Substitutions in a nanobody against a DUF1330 domain-containing protein

Target, a DUF1330 domain-containing protein from Flavobacteriaceae: MSQSYIEVTPEKFKEFIDFEIEGPFQMLNLLKFKEKVNETGTSGAEAYLEYMKAATPFFQDSKAKIIFNGKPMFNIIGPENHLEWDKVLIVEYASKQDFLGMITKEGYPGHLRTRALEDSRLILCTS

Starting nanobody (VHH): QGQLVESGGGLVQPGGSLRLSCADAGSISSYDLMAWYRQAPGKERELVARIISSGETYYADFVKGRFTISRDNAKSTLYLQMNSLKPEDTAMYYCARWEAVGGYLERYWGQGTRVTVSA

Co-folded model of the target and the binder:
């Protein structure tokens, strides 16, 4: 069975909370957009753009930095004739508390992200 | 499933101290993320301090070392120790917790406790 992963589960959120990390880290977003968002009648790509617009003040307040925003073009190594992802986004946060501050702030538009996506990965990275 | 209940507010002179408490009929030890907020008359609710289950804390800039957030799992209580209180700290103080529900964070508020710092 194939699964999609869009939203954090309570178990994964607890794992993130318990995971000790100091200093800056990066969140790697691998994103697959819906073809059409029923609620808005727009494409998933358009809906994700609306999410990013709405989220911009929150990113700025949290000192988050978009360090990469790119469109996959083809797999050099990967499934033949199949692109799994429509966008690769890497956001750097100064600390876990800055990330938590962003997603817990009143009005943070998490629901706009959710409805735009067919599938995703959100992977915590350090350098 | 609990209801957050704040206590410890009151009237205090400038420079004084208060300790606010936030309890849940259940247990707060299961909450991953808790915070104190405040709302002065005519203003928006603003973050004062946040604590996560690992014990890591965050404070708003205006706190400047005067307040300390902590939790006591044995007593199932979240605290805010407020020292060097100023008239501008006068506000309703609210306890908050978050829960990951269906892939997003839901925030739950207490009823609040009033702090008045009179000149």
């Amino acid at each position: 069975m194939s699964q999609s992963y869009i939203e954090v589960t309570p178990e994964k959120f607890k794992e993130f909370i318990d995971f000790e990390i100091e200093g800056p880290f990066q969140m790697l977003n691998l994103l697959k957009f819906k073809e059409k968002v029923n609620e808005t009648g727009t494409s998933g790509a358009e809906a994700y753009l609306e999410y990013m617009k709405a989220a911009t003040p929150f990113f700025q307040d949290s000192k988050a930095k978009i360090i990469f925003n790119g469109k996959p073009m083809f797999n050099i190594i990967g499934p033949e004739n199949h692109l799994e992802w429509d966008k690769v986004l890497i956001v750097e946060y100064a600390s876990k508390q800055d990330f938590l501050g962003m997603i817990t702030k009143e009005g943070y538009p998490g629901h706009l992200r959710t409805r735009a996506l067919e599938d995703s990965r959100l992977i915590l990275c350090t350098s | 499933q609990g209801q957050l209940v704040e206590s410890g507010g009151g009237l205090v002179q400038p420079g004084g101290s208060l300790r606010l408490s936030c309890a849940d009929a259940g247990s707060i030890s299961s909450y991953d993320l808790m915070a104190w907020y405040r709302q002065a008359p005519g203003k928006e609710r603003e973050l004062v301090a946040r604590i996560i289950s690992s014990g890591e804390t965050y404070y708003a800039d205006f706190v400047k070392g005067r307040f300390t957030i902590s939790r006591d799992n044995a007593k199932s209580t979240l605290y805010l120790q407020m020292n060097s209180l100023k008239p501008e700290d006068t506000a309703m103080y609210y306890c908050a917790r978050w829960e990951a529900v269906g892939g997003y964070l839901e925030r739950y508020w207490g009823q609040g406790t009033r702090v008045t710092v009179s000149a």

The site was mostly helical, with target Pro10, Phe13, Lys14 and Ile17 in one stretch and Gln97, Leu100, Ile103 and Thr104 in another. Numbering runs sequentially along each chain rather than by an antibody scheme. All structures and outcomes here were computed, and none was tested experimentally. Each mutant was built on and compared with the reference, meaning the best design so far, initially the starting nanobody.

The first mutant combined p.Ile52Ala, p.Glu56Val and p.Tyr58Thr in CDR2 and was a far poorer predicted binder. In the reference, Ile52 lay against target Ile17, while Glu56 and Tyr58 rested on target Gln97. The mutant could not be placed reliably. Shrinking three contacting side chains may have removed too much surface, but no single substitution could be blamed.

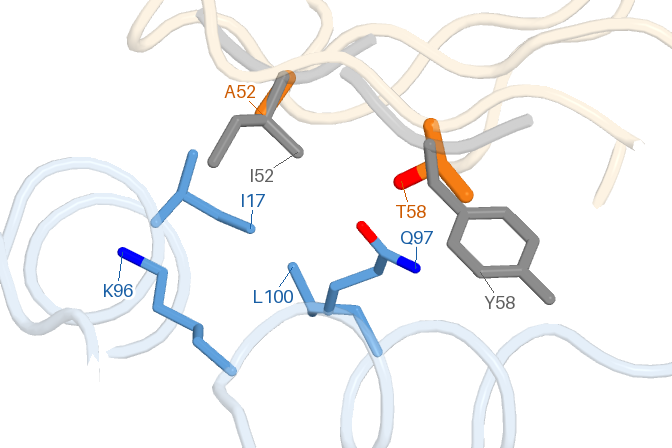
Binder p.Ile52Ala and p.Tyr58Thr near target Ile17 and Gln97, with old side chains gray, new ones orange and target residues blue. The close-ups each come from a single predicted structure, whose polar contacts are dashed; the text goes by what most predictions agree on, which may be fewer bonds.

On its own, p.Thr57Asn in CDR2 was predicted to be harmless but no real help, and it was not kept. Threonine and asparagine both only grazed target Gln97, so this polar exchange had little contact to alter.

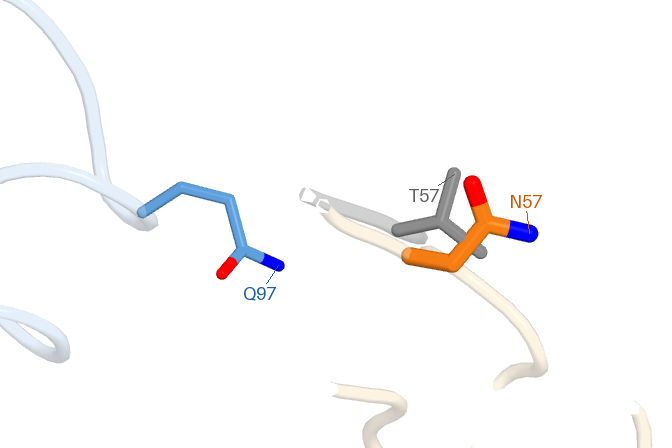
Binder p.Thr57Asn beside target Gln97.

Pairing p.Glu56Asp in CDR2 with p.Gly102Arg in CDR3 was predicted to improve binding, and this mutant became the reference. Where Glu56 had simply rested against target Gln97, the shorter Asp56 hydrogen-bonded to it through the binder backbone. Gly102 had brushed target Glu7, and Arg102 only brushed Glu7 and Val8. The hydrogen bond seemed the likelier explanation, although neither substitution was tested alone.

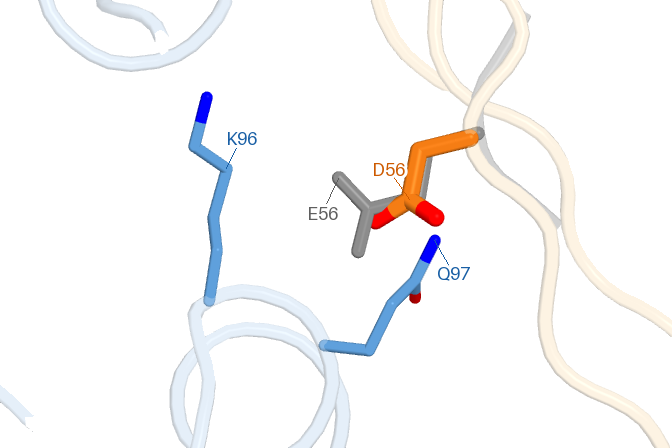
Binder p.Glu56Asp with target Lys96 and Gln97.

Together, p.Leu33His in CDR1 and p.Arg50Asn and p.Thr57Glu in CDR2 were expected to reduce affinity sharply. Leu33 had touched target Leu100, Thr57 had skimmed target Gln97, and Arg50 had hydrogen-bonded to both the backbone and side chain of that glutamine. No dependable binding arrangement emerged. Asparagine probably lacked the reach of arginine, and polar histidine may have suited a hydrophobic neighbor poorly.

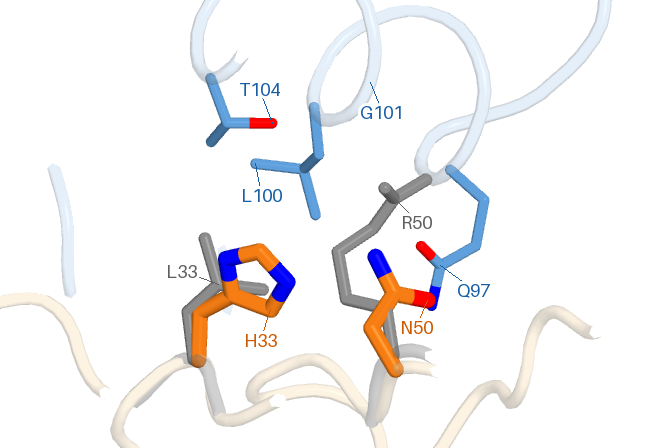
Binder p.Arg50Asn and p.Leu33His overlaid on the reference pose, near target Gln97 and Leu100.

A mutant carrying only p.Tyr58Val in CDR2 was expected to be a weaker binder. Valine still met target Gln97, and the backbone of binder Gly103 gained a hydrogen bond to target Glu7. The contacts did not explain the decline, though the aromatic ring may have covered the glutamine better in this background.

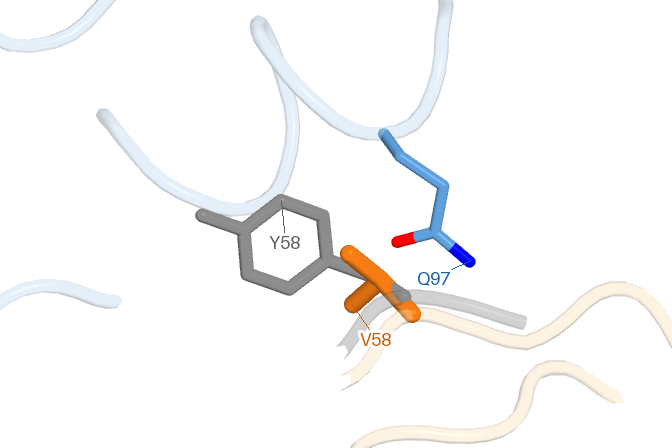
Binder p.Tyr58Val next to target Gln97.

The combination of p.Asp32Asn in CDR1 with p.Ser54Val and p.Tyr58Thr in CDR2 was predicted to impair binding. Asp32 had touched target Lys14 and Ile17 and formed a salt bridge with the lysine, whereas neutral Asn32 kept only Ile17. Val54 lost the serine's faint contact with Ile17, and Thr58 stayed against target Gln97. Binder Ile52 gained contacts with target Lys96 and Leu100. Losing the charge pair or the tyrosine ring could each have outweighed that gain.

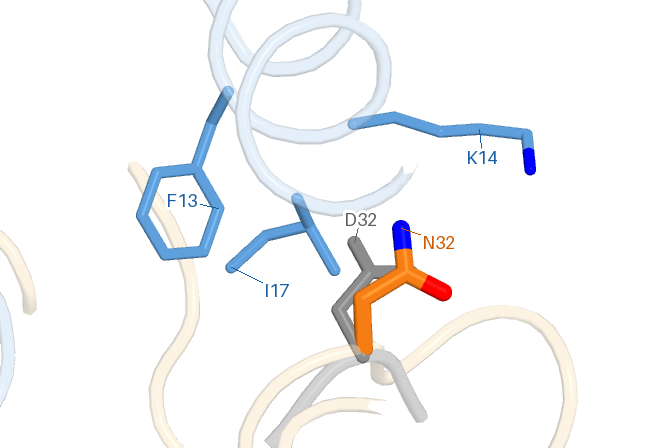
Binder p.Asp32Asn among target Phe13, Lys14 and Ile17.

Next came p.Thr57Ala, which was predicted to be helpful and was carried forward. Alanine had as little contact with target Gln97 as threonine had, but neighboring binder Asp56 gained a further hydrogen bond to that glutamine. Since asparagine had made no difference here, the benefit may have come from a small side chain letting the loop settle.

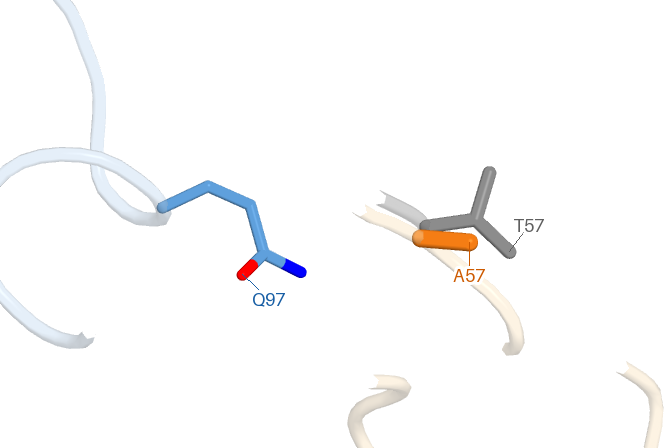
Binder p.Thr57Ala beside target Gln97.

With p.Arg50Ser, p.Ile52Thr and p.Arg102Tyr, the nanobody was a poorer predicted binder. Ser50 lost both of the arginine's hydrogen bonds to target Gln97, while Thr52 remained on target Ile17. Tyr102 traded a glancing contact for packing against target Thr9 and Pro10 and a hydrogen bond to Glu11. The whole nanobody shifted: its Leu33 moved from target Leu100 to Phe13, and its framework residues Tyr37 and Arg45 reached target Thr104 and Glu106, respectively. Binder Asp32 lost its salt bridge to target Lys14 and its contact with Ile17. The new contacts apparently did not repay those losses.

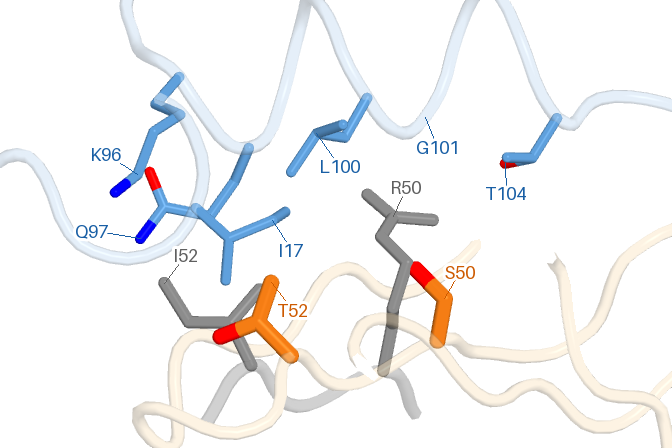
Binder p.Ile52Thr and p.Arg50Ser near target Ile17, Gln97 and Leu100.

In CDR3, p.Leu105Tyr was predicted to be harmful. Like leucine, tyrosine sat against target Phe13 and Ile103, but binder Leu33 exchanged target Leu100 for Thr104. The larger, more polar ring may have fitted this hydrophobic patch less well and disturbed the packing nearby.

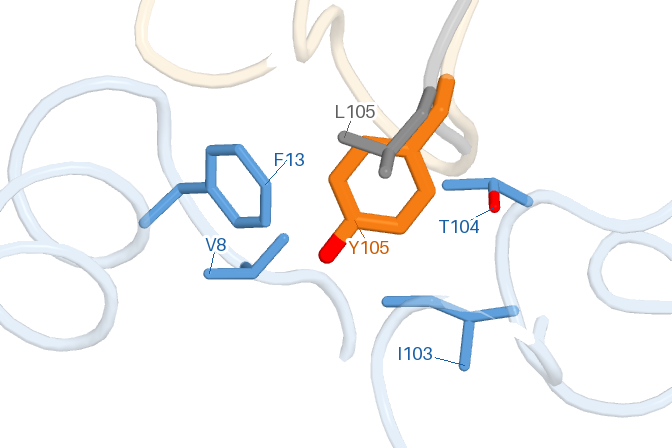
Binder p.Leu105Tyr with target Phe13, Ile103 and Thr104.

A mutant bearing p.Arg50Gly, p.Arg102Ser and p.Leu105Ile was expected to be a much weaker binder. It had no trustworthy placement, so only the old contacts offered clues. Glycine could not replace the side-chain hydrogen bonds from Arg50 to target Gln97, and isoleucine changed the shape presented to target Phe13 and Ile103. Arg102 had hardly met target Glu7, making its replacement a less obvious cause.

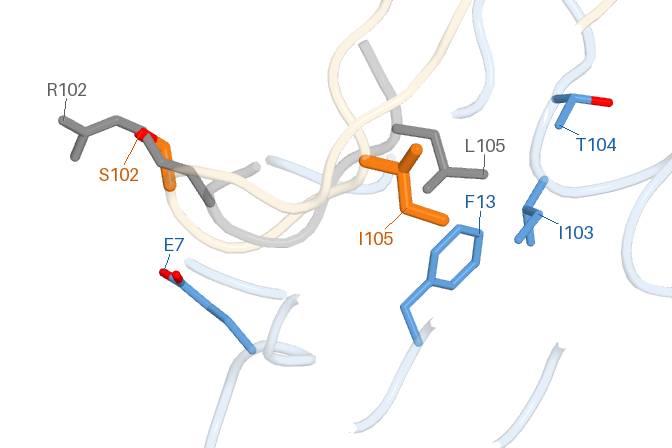
Binder p.Leu105Ile and p.Arg102Ser near target Glu7, Phe13 and Ile103.

The single substitution p.Leu33Ile in CDR1 was expected to enhance affinity and entered the reference. Leucine had contacted target Leu100, whereas isoleucine lay against Phe13 and Ile17. Branching closer to the backbone may have suited that hydrophobic pair. Elsewhere, binder Gly103 gained a backbone-to-backbone hydrogen bond with target Val8 and binder Arg107 settled against target Glu106, although binder Asp32 stopped packing against target Lys14.

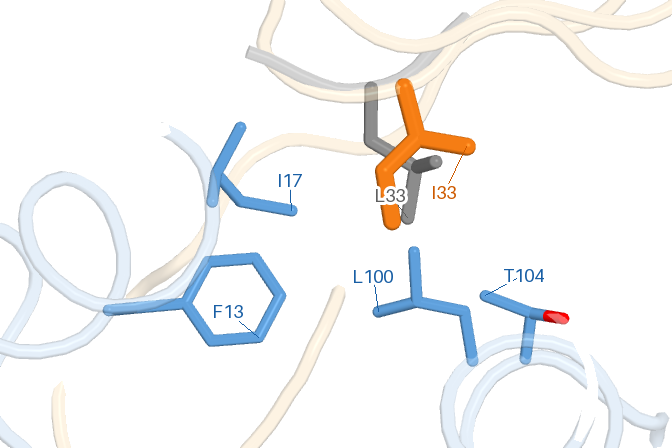
Binder p.Leu33Ile among target Phe13, Ile17, Leu100 and Thr104.

Combining p.Tyr58Val in CDR2 with p.Ala100Val and p.Tyr104Leu in CDR3 gave a better predicted binder, and all three were kept. Tyr104 had made no lasting contact, but Leu104 reached target Gly110 and His111. Val100 offered more hydrophobic surface to the alanine's partners, target Pro10 and Phe13, and Val58 stayed on target Gln97. Binder Asp32 regained target Lys14, while binder Arg102 lost its packing against target Glu7 and Gly103 its bond to Val8. Because p.Tyr58Val alone had been unfavorable earlier, the CDR3 pair probably supplied the gain, in unknown shares.

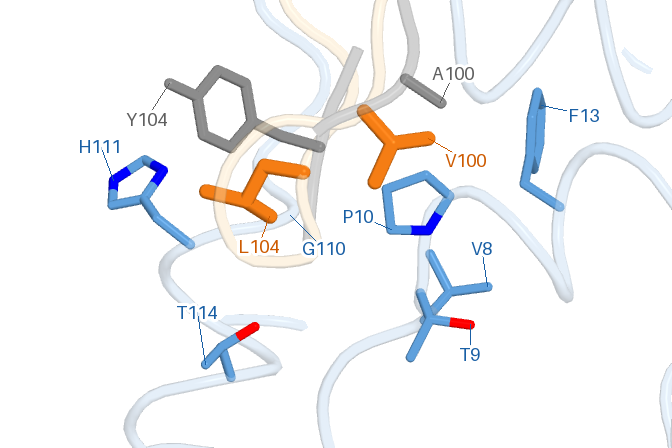
Binder p.Ala100Val and p.Tyr104Leu near target Pro10, Phe13, Gly110 and His111.

The set p.Ala57Ser, p.Leu104Asp and p.Arg107Tyr was predicted to impair binding severely. Asp104 gave up the packing against target Gly110 and His111 and put a negative charge near target Glu7. Tyr107, also in CDR3, scarcely reached target Glu106, with which arginine had formed a salt bridge. Ser57 remained marginal to target Gln97, binder Leu105 gained target Thr104, and binder Asp32 lost its packing against target Lys14. Adding a repulsion while removing an attraction plausibly explained much of the drop.

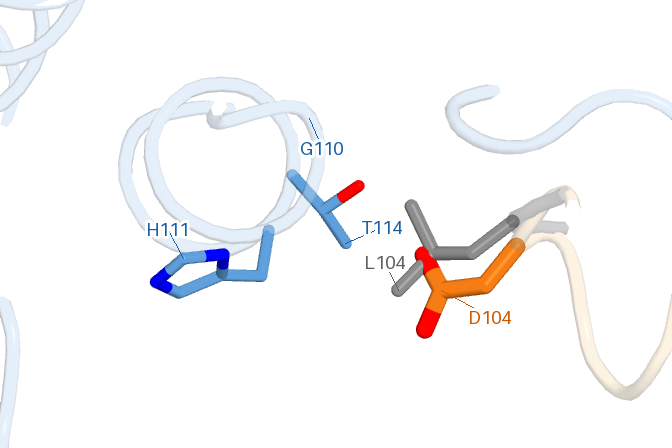
Binder p.Leu104Asp with target Gly110, His111 and Thr114.

Predicted binding was essentially unchanged by p.Trp98Tyr in CDR3, and the reference kept tryptophan. Tyrosine preserved the packing against target Thr104 but not the hydrogen bond to its backbone, and binder Arg107 lost its packing against target Glu106. This suggested that an aromatic surface mattered more here than that hydrogen bond.

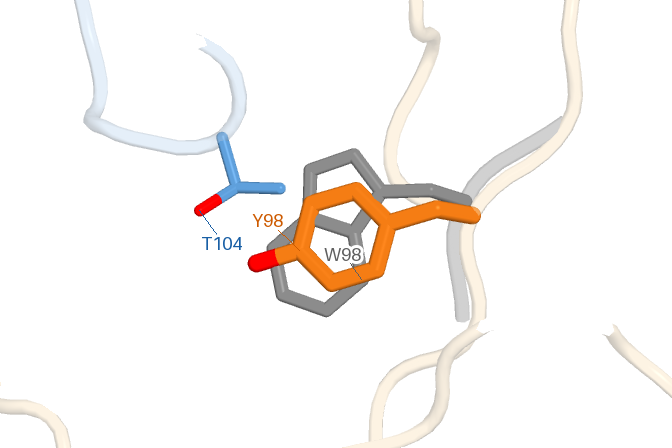
Binder p.Trp98Tyr against target Thr104.

Introducing p.Arg50Val, p.Val100Phe and p.Leu105Tyr was expected to reduce affinity greatly. No convincing complex was obtained. Valine could not reproduce the arginine's hydrogen bonds to target Gln97, and two new rings may have crowded target Pro10, Phe13 and Ile103, where Val100 and Leu105 had fitted. Only p.Leu105Tyr had been tried separately, and it had been unfavorable then too.

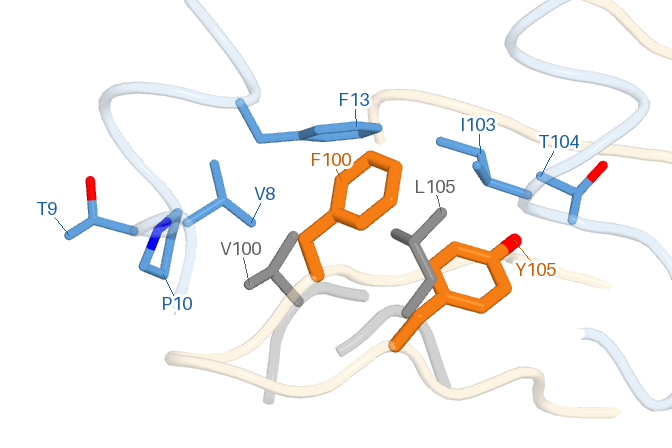
Binder p.Val100Phe and p.Leu105Tyr overlaid on the reference pose, near target Pro10, Phe13 and Ile103.

The best design overall carried p.Leu33Ile, p.Glu56Asp, p.Thr57Ala, p.Tyr58Val, p.Ala100Val, p.Gly102Arg and p.Tyr104Leu. It was a far better predicted binder than the start, with a confidently modelled interface.

Its sequence: QGQLVESGGGLVQPGGSLRLSCADAGSISSYDIMAWYRQAPGKERELVARIISSGDAVYADFVKGRFTISRDNAKSTLYLQMNSLKPEDTAMYYCARWEVVRGLLERYWGQGTRVTVSA

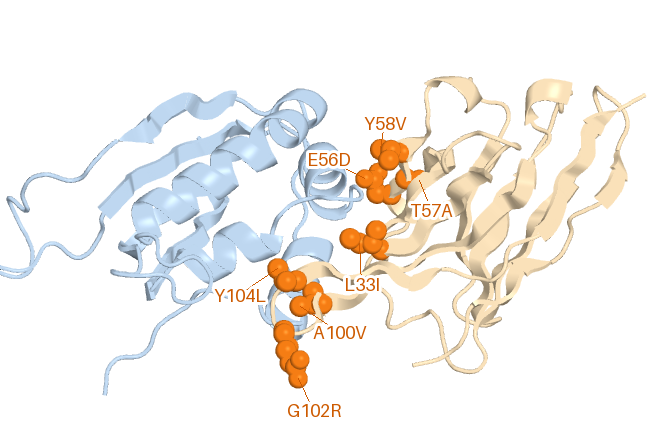
The final complex, with the target pale blue, the binder pale orange and side chains that differ from the start as orange spheres.

Taken together, the predictions favored medium-sized aliphatic side chains around target Phe13: binder Ile33, Val100 and Leu105, flanked by Ile52 on target Ile17 and Leu104 on target Gly110 and His111. At target Gln97 they favored hydrogen bonds from binder Arg50 and Asp56, with a small alanine at position 57. Every mutant that replaced Arg50 fared worse, although each carried other substitutions too. With the same caveat, they favored an acid at binder position 32 near target Lys14 and arginine at 107 opposite target Glu106. Either tryptophan or tyrosine served at binder position 98 against target Thr104, while Val58 and Arg102 were carried along without evidence of a benefit of their own. The predictions argued against tyrosine at binder position 105 and, from combined substitutions only, against shortening Arg50, trimming several CDR2 contacts at once, or placing an acid at binder position 104 near target Glu7.